Nanobody recognition of a putative nitroreductase from Dielma fastidiosa

The most distinctive residue of this site is an aspartate on a target helix, a negative charge beside a largely nonpolar strand and a mixed loop surface. The target is a putative nitroreductase from Dielma fastidiosa, and the sequence shown may be only one domain of it. The binder is a nanobody. Structures and outcomes alike are computed, not measured, so whether any of these designs really binds is unknown.

Target sequence: MENKQLLRAIKMRHSRRSFQDKMIPADMLVSAIDQINETAGLHIQLLLNNPEAFDSLKKSYGMFRGVRHLIALVGSSDDPYLYEKLGYYGEMLVLRATASNLATCWVGGTYSKNDCRCQLLPHEELVAVIAVGYGEETISMKEKVITSVIHRRHKTYAQCTKLEGTPPEWFKYGVEAALLAPSALNAQPVIFTWKASTAYASIPEKRKIEQVDLGIAKYHFELGAGCGEFGWGNHAGFTVNDNV

Starting nanobody: QVQLVESGGGSVQAGGSLRLSCAASGSTLSIAYMGWFRQAPGKEREGVAALRSVDGKTYYADSVKGRFTVSLDNAKNTVYLQMNSLKPEDTALYYCAAINSYSLRPLTPSNYNYWGQGTQVTVSA

Both chains are numbered sequentially, not by an antibody scheme. The aspartate is D34 of the target, and in the starting model the binder's R52, in CDR2, forms a salt bridge with it. Nearby, V54 of the binder rests against A26, D27 and V30 of the target. CDR3 supplies most of the remaining contacts: N100 and Y102 pair through their backbones with the target's L48 and L46, while R105 lies against L121 and N111 hydrogen-bonds to Q119. Each trial below is compared with the parent, the best design so far.

In trial 1, the L29S/R105I variant should bind the target more tightly than the parent, by a plain predicted margin, and it becomes the new parent. In CDR1, L29 covers the target's M23, and S29 keeps only a slight contact there. In CDR3, R105 gives up L121, and I105 instead makes a backbone hydrogen bond to Q119. The neighbouring S103 gains a backbone hydrogen bond to H43. Removing a positive charge from a region that contains the target's R117 may help, though the two mutations are not separated.

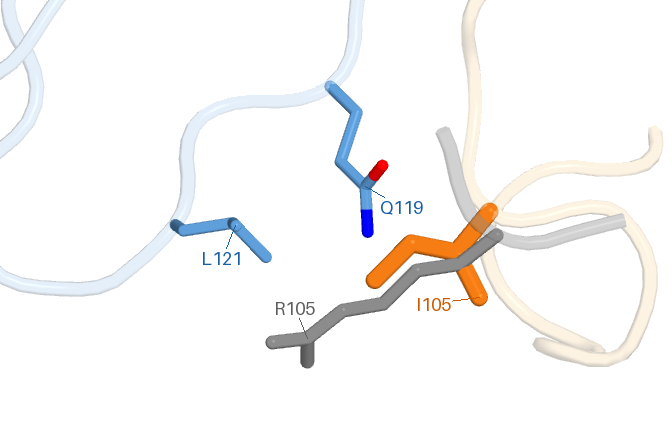
Close-up of R105I near target residues Q119 and L121, with the old side chain in gray, the new one in orange and the target's residues in blue. In every panel, a dashed line is a polar contact in that particular model; the description keeps to bonds found in a majority of the models.

In trial 2, should the binder carry N100L/Y102M, its predicted affinity for the target will fall far below the parent's, and the parent stays. Both residues sit in CDR3 and pair with the target strand through their backbones, N100 with L48 and Y102 with L46. Both pairings disappear as the pose shifts. L100 makes only slight contacts with L46, L47 and N50, while M102 still reaches V30 and L46 and adds I33 and Q45, but leaves L48. Methionine has no aromatic ring to replace tyrosine's, which may contribute.

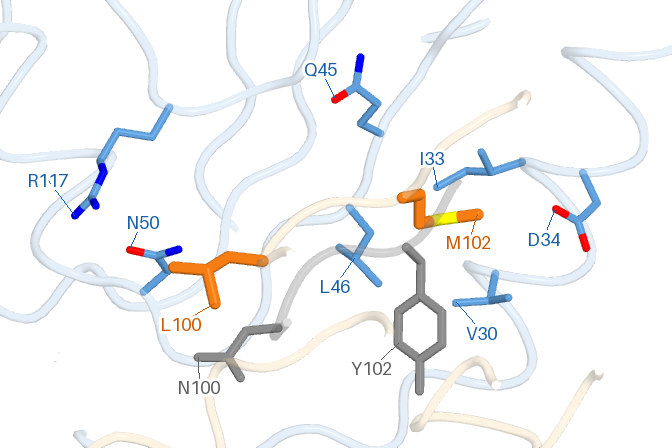
Close-up of N100L and Y102M with target residues V30, I33, D34, Q45, L46, N50 and R117.

In trial 3, the S29D/R52K/Y102F substitution greatly reduces predicted affinity for the target, and the parent is kept. The model shows little sign of this. K52 preserves the salt bridge with D34, F102 keeps its contacts with V30, L46 and L48 along with the backbone pairing to L46, and D29 touches M23 more fully than S29 does. The contacts therefore do not explain the fall, and no one of the three mutations can be blamed.

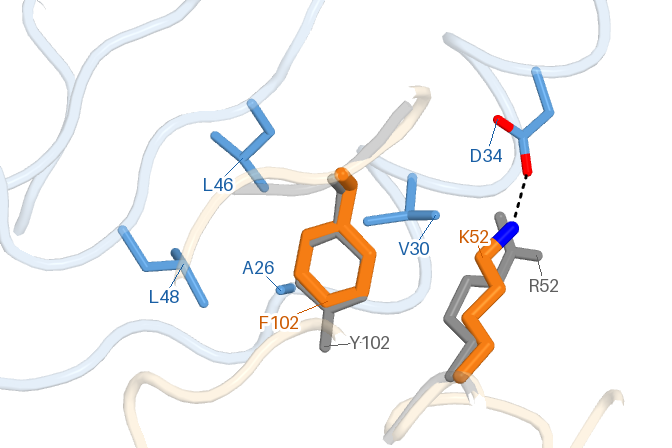
Close-up of R52K and Y102F with target residues A26, V30, D34, L46 and L48.

In trial 4, the S103G/P109V variant, modelled in complex with the target, is seemingly a stronger binder, by a plain margin, and it replaces the parent. S103 touches Q45 and makes a backbone hydrogen bond to H43; G103 keeps the hydrogen bond and drops the contact with Q45. Residue 109 has no steady contact with the target before or after. The gain comes without new contacts, so the smaller residue may simply relieve crowding in the loop, although P109V could also contribute.

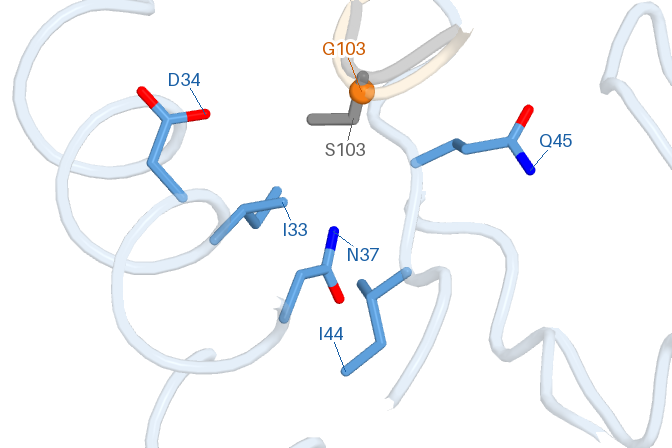
Close-up of S103G with target residues I33, D34, N37, I44 and Q45.

In trial 5, binding to the target under G103D/I105P is predicted to be severely impaired, and the parent is unchanged. In the parent, G103 and I105 make backbone hydrogen bonds to H43 and Q119, and I105 also lies against Q119. For the variant, the model does not settle on a trustworthy arrangement at either position, so there are no contacts from which to argue a cause.

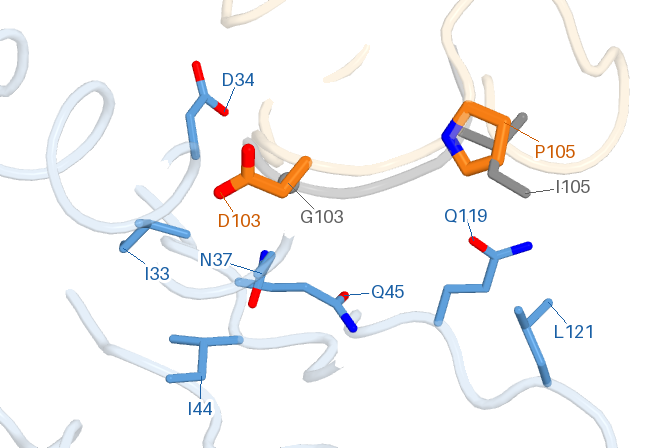
Close-up of G103D and I105P with target residues I33, D34, N37, I44, Q45, Q119 and L121.

In trial 6, scoring of L104I/I105Y/Y114L against the target places it above the parent, a plain predicted gain, and it is carried forward. Y105 retains the backbone hydrogen bond to Q119 and extends onto L121, where the larger aromatic side chain may account for part of the gain. I104 makes only light contact with H43, Q45 and Q119, whereas L104 rests on Q119. N111 gains a hydrogen bond to Q119, and S101 leaves L47. Residue 114 has no steady contact in either design. The three mutations cannot be ranked against each other.

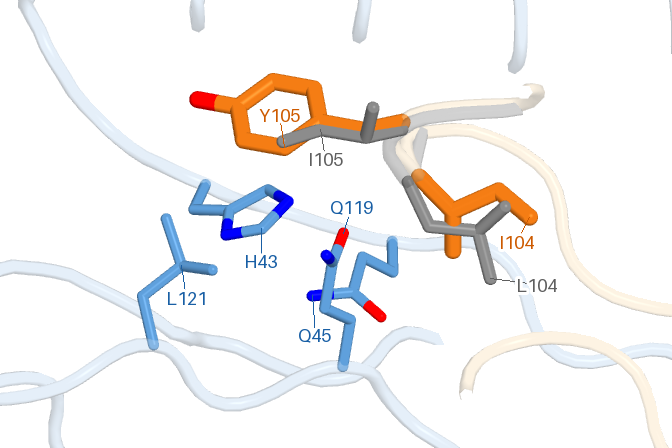
Close-up of L104I and I105Y with target residues H43, Q45, Q119 and L121.

In trial 7, the S30L/R52Y/Y105L variant should bind the target far less tightly than the parent, which therefore stands. Y52 replaces the salt bridge to D34 with a hydrogen bond, and L30 loses the light contacts that S30 has with L48 and N49. L105 still reaches L121 and Q119 and adds H43. The pose shifts, however, costing V54 its contacts with D27 and V30 and N100 its backbone pairing with L48. A neutral tyrosine cannot match the arginine's charge beside D34, a likely but unisolated part of the loss.

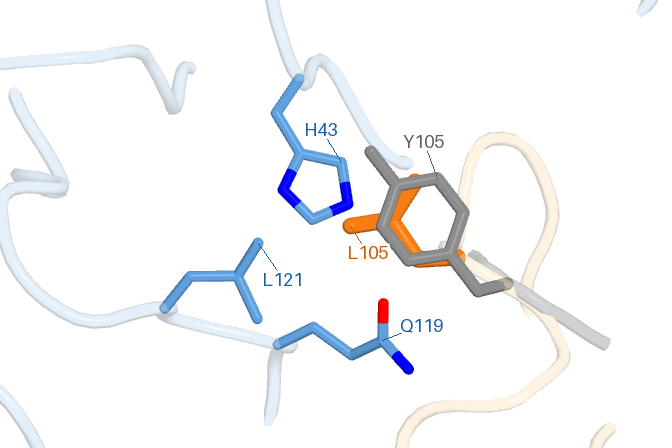
Close-up of Y105L with target residues H43, Q119 and L121.

In trial 8, should the binder carry I99P/G103A, its predicted affinity for the target will fall steeply, and the parent remains. Residue 99 has no steady contact with the target in either form. A103 keeps the backbone hydrogen bond to H43 and adds a contact with Q45, while N100 loses its contact with L48. These small changes do not explain so large a drop, and the trial cannot tell which mutation causes it.

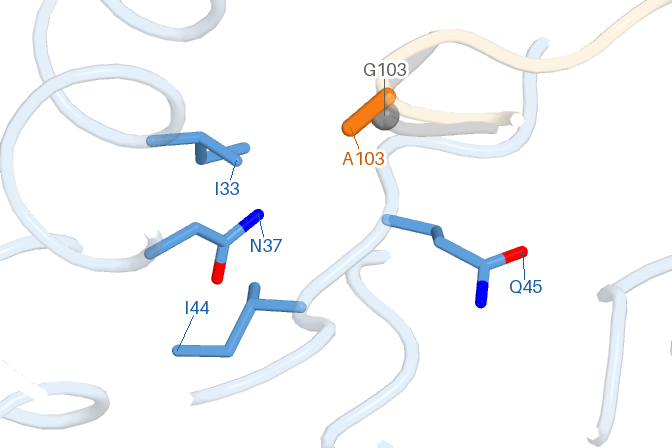
Close-up of G103A with target residues I33, N37, I44 and Q45.

In trial 9, the V54F/G103Q substitution greatly reduces predicted affinity for the target, leaving the parent in place. F54 holds the same three residues as V54: A26, D27 and V30. Q103 sits against Q45 but gives up the backbone hydrogen bond to H43. Elsewhere in CDR3, Y105 loses L121 and N111 loses its hydrogen bond to Q119. The bulk of glutamine where the parent has glycine may disturb the loop, though V54F is not excluded.

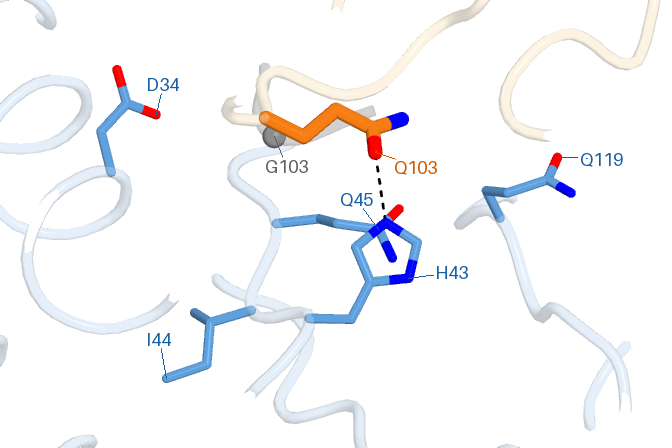
Close-up of G103Q with target residues D34, H43, I44, Q45 and Q119.

In trial 10, the V54Y/N111E variant, modelled in complex with the target, is seemingly no different as a binder, and the parent is retained. Y54 keeps D27 and V30 but leaves A26. E111 gives up the hydrogen bond to Q119 and lies against R117, C118 and Q119. S101 exchanges its hydrogen bond to the backbone of R117 for a contact with L47, and I104 settles more firmly on Q45 and Q119. The glutamate's negative charge beside R117 may offset what is lost.

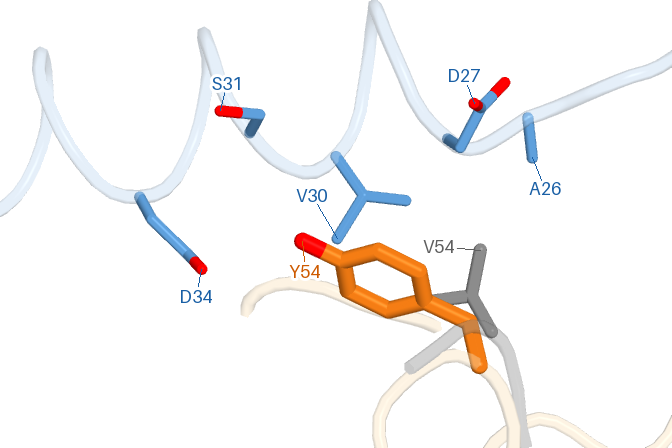
Close-up of V54Y with target residues A26, D27, V30, S31 and D34.

In trial 11, binding to the target under V54Q/N111K is predicted to be impaired, plainly but not drastically, and the parent stays. Q54 keeps D27 and V30 and loses A26, just as Y54 does. K111 lies against R117 and C118 without the hydrogen bond to Q119. The changes at S101 and I104 are also those of the previous trial. A positive lysine beside the positive R117 is a plausible cause, but the polar glutamine at 54 may contribute.

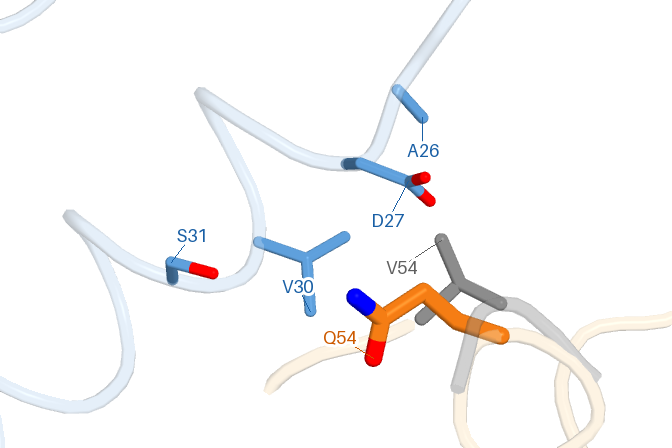
Close-up of V54Q with target residues A26, D27, V30 and S31.

In trial 12, scoring of S29A/G103D against the target places it far below the parent, which is not replaced. A29 touches M23 as lightly as S29 does. D103 keeps the backbone hydrogen bond to H43 and gains contact with I33 and Q45, but its negative charge lies close to that of D34. Y105 loses L121, and N111 its hydrogen bond to Q119. Repulsion between the two aspartates is the likeliest reading.

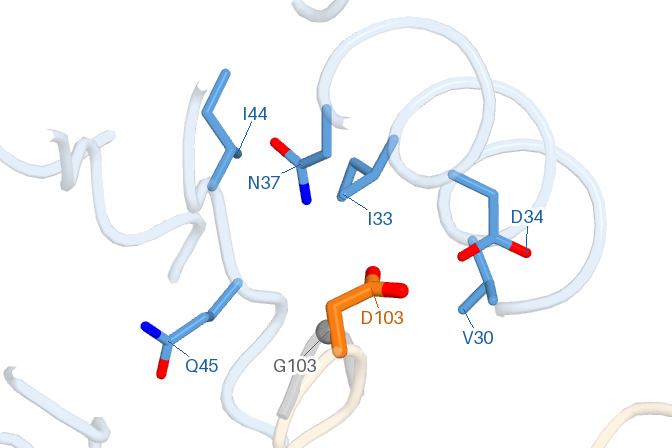
Close-up of G103D with target residues V30, I33, D34, N37, I44 and Q45.

In trial 13, the S29F/S30T/S101N variant should bind the target far less tightly than the parent, so the parent is kept. F29 and T30 make only slight contacts, around L48 and N49. S101 hydrogen-bonds to the backbone of R117, whereas N101 turns to Q45 and L47. N100 loses both its backbone pairing and its contact with L48, and Y105 loses its backbone hydrogen bond to Q119. The larger asparagine may displace the loop, but the CDR1 mutations could share the blame.

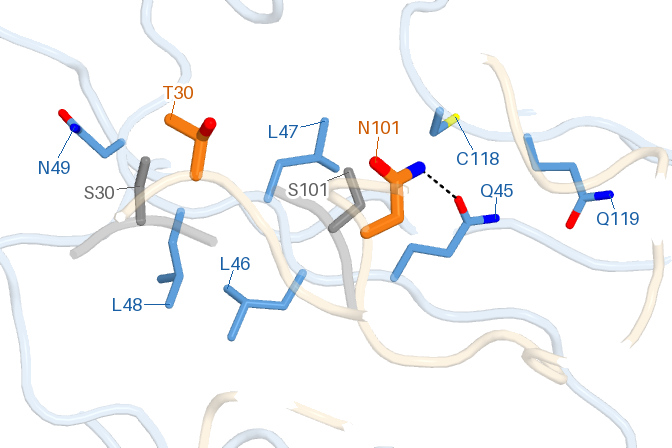
Close-up of S30T and S101N with target residues Q45, L46, L47, L48, N49, C118 and Q119.

In trial 14, should the binder carry R52L/Y102W, its predicted affinity for the target will fall steeply, and the parent does not change. R52 holds D34 by a salt bridge, and Y102 covers V30, L46 and L48 while pairing with L46. The model gives no dependable placement for either replacement. Leucine has no charge to offer D34, which may matter, but the tryptophan's share is unknown.

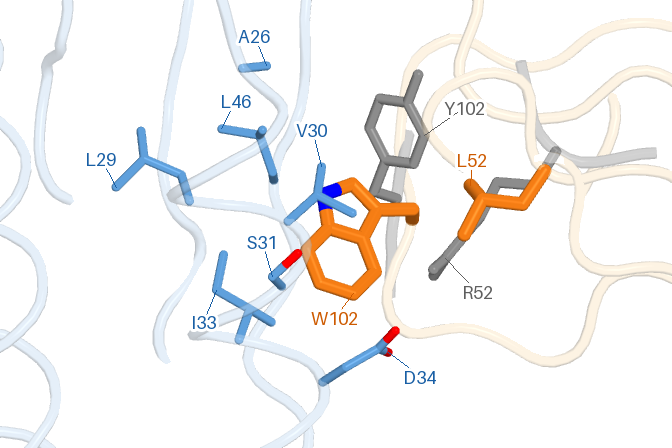
Close-up of R52L and Y102W with target residues A26, L29, V30, S31, I33, D34 and L46.

In trial 15, the G103H/I104H substitution greatly reduces predicted affinity for the target, and the parent stands. Yet the contacts multiply. H103 keeps the backbone hydrogen bond to H43, and its side chain hydrogen-bonds to D34 and to the backbones of V30 and L46. H104 hydrogen-bonds to Q45 and to the backbone of R117, and touches C118 and Q119. The contacts do not explain the result; they show that a longer list of them need not mean a better prediction.

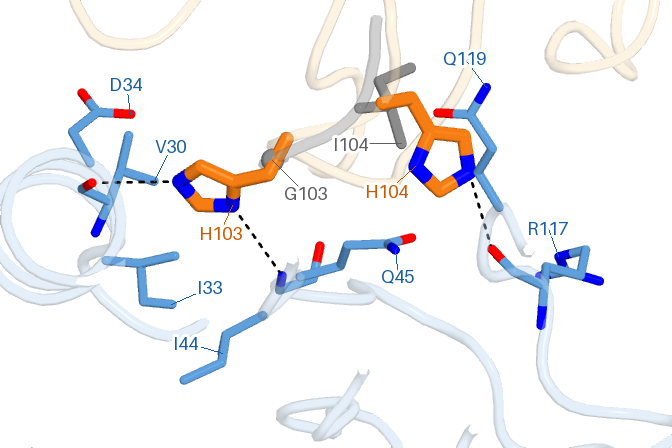
Close-up of G103H and I104H with target residues V30, I33, D34, I44, Q45, L46, R117 and Q119.

The best design overall is thus the one from trial 6, predicted to be far better than the start. It carries L29S, S103G, L104I, R105Y, P109V and Y114L.

Final nanobody: QVQLVESGGGSVQAGGSLRLSCAASGSTSSIAYMGWFRQAPGKEREGVAALRSVDGKTYYADSVKGRFTVSLDNAKNTVYLQMNSLKPEDTALYYCAAINSYGIYPLTVSNYNLWGQGTQVTVSA

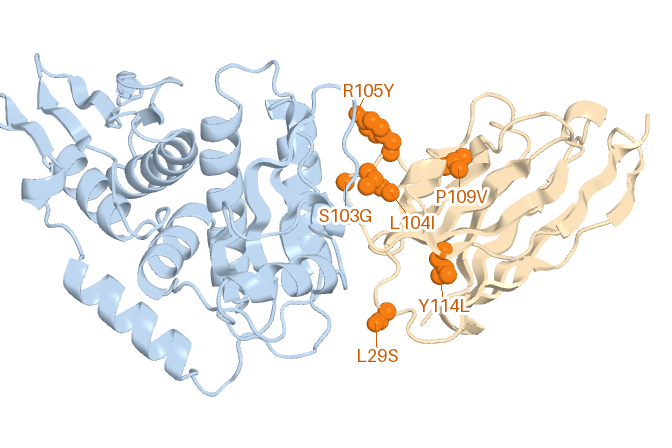
The whole final complex, with the target in pale blue, the binder in pale orange and the side chains that differ from the start as orange spheres.

What this target wants from a binder, as far as the predictions go, is a positive charge at 52 to meet D34, and a CDR3 that pairs with the strand at L46 and L48. Arginine is favored at 52: tyrosine, leucine and even lysine all accompany large falls, though never alone. Y102 is favored over methionine, phenylalanine and tryptophan under the same caution, and N100 over leucine on a single combined trial. Position 103 gives the most consistent lesson. Glycine is favored there, and aspartate, alanine, glutamine and histidine all come with large losses, so added side chains, and acids near D34 especially, are best avoided. At 105, tyrosine serves well against L121 and Q119, while proline and leucine appear only in poor combinations. At 54, a modest nonpolar residue such as valine suits the helix around A26, D27 and V30, and tyrosine may be tolerated. At 111, asparagine suits Q119 and glutamate may pass, but a positive charge beside R117 looks unwise. S101 is better left as serine, on the evidence of one combined trial.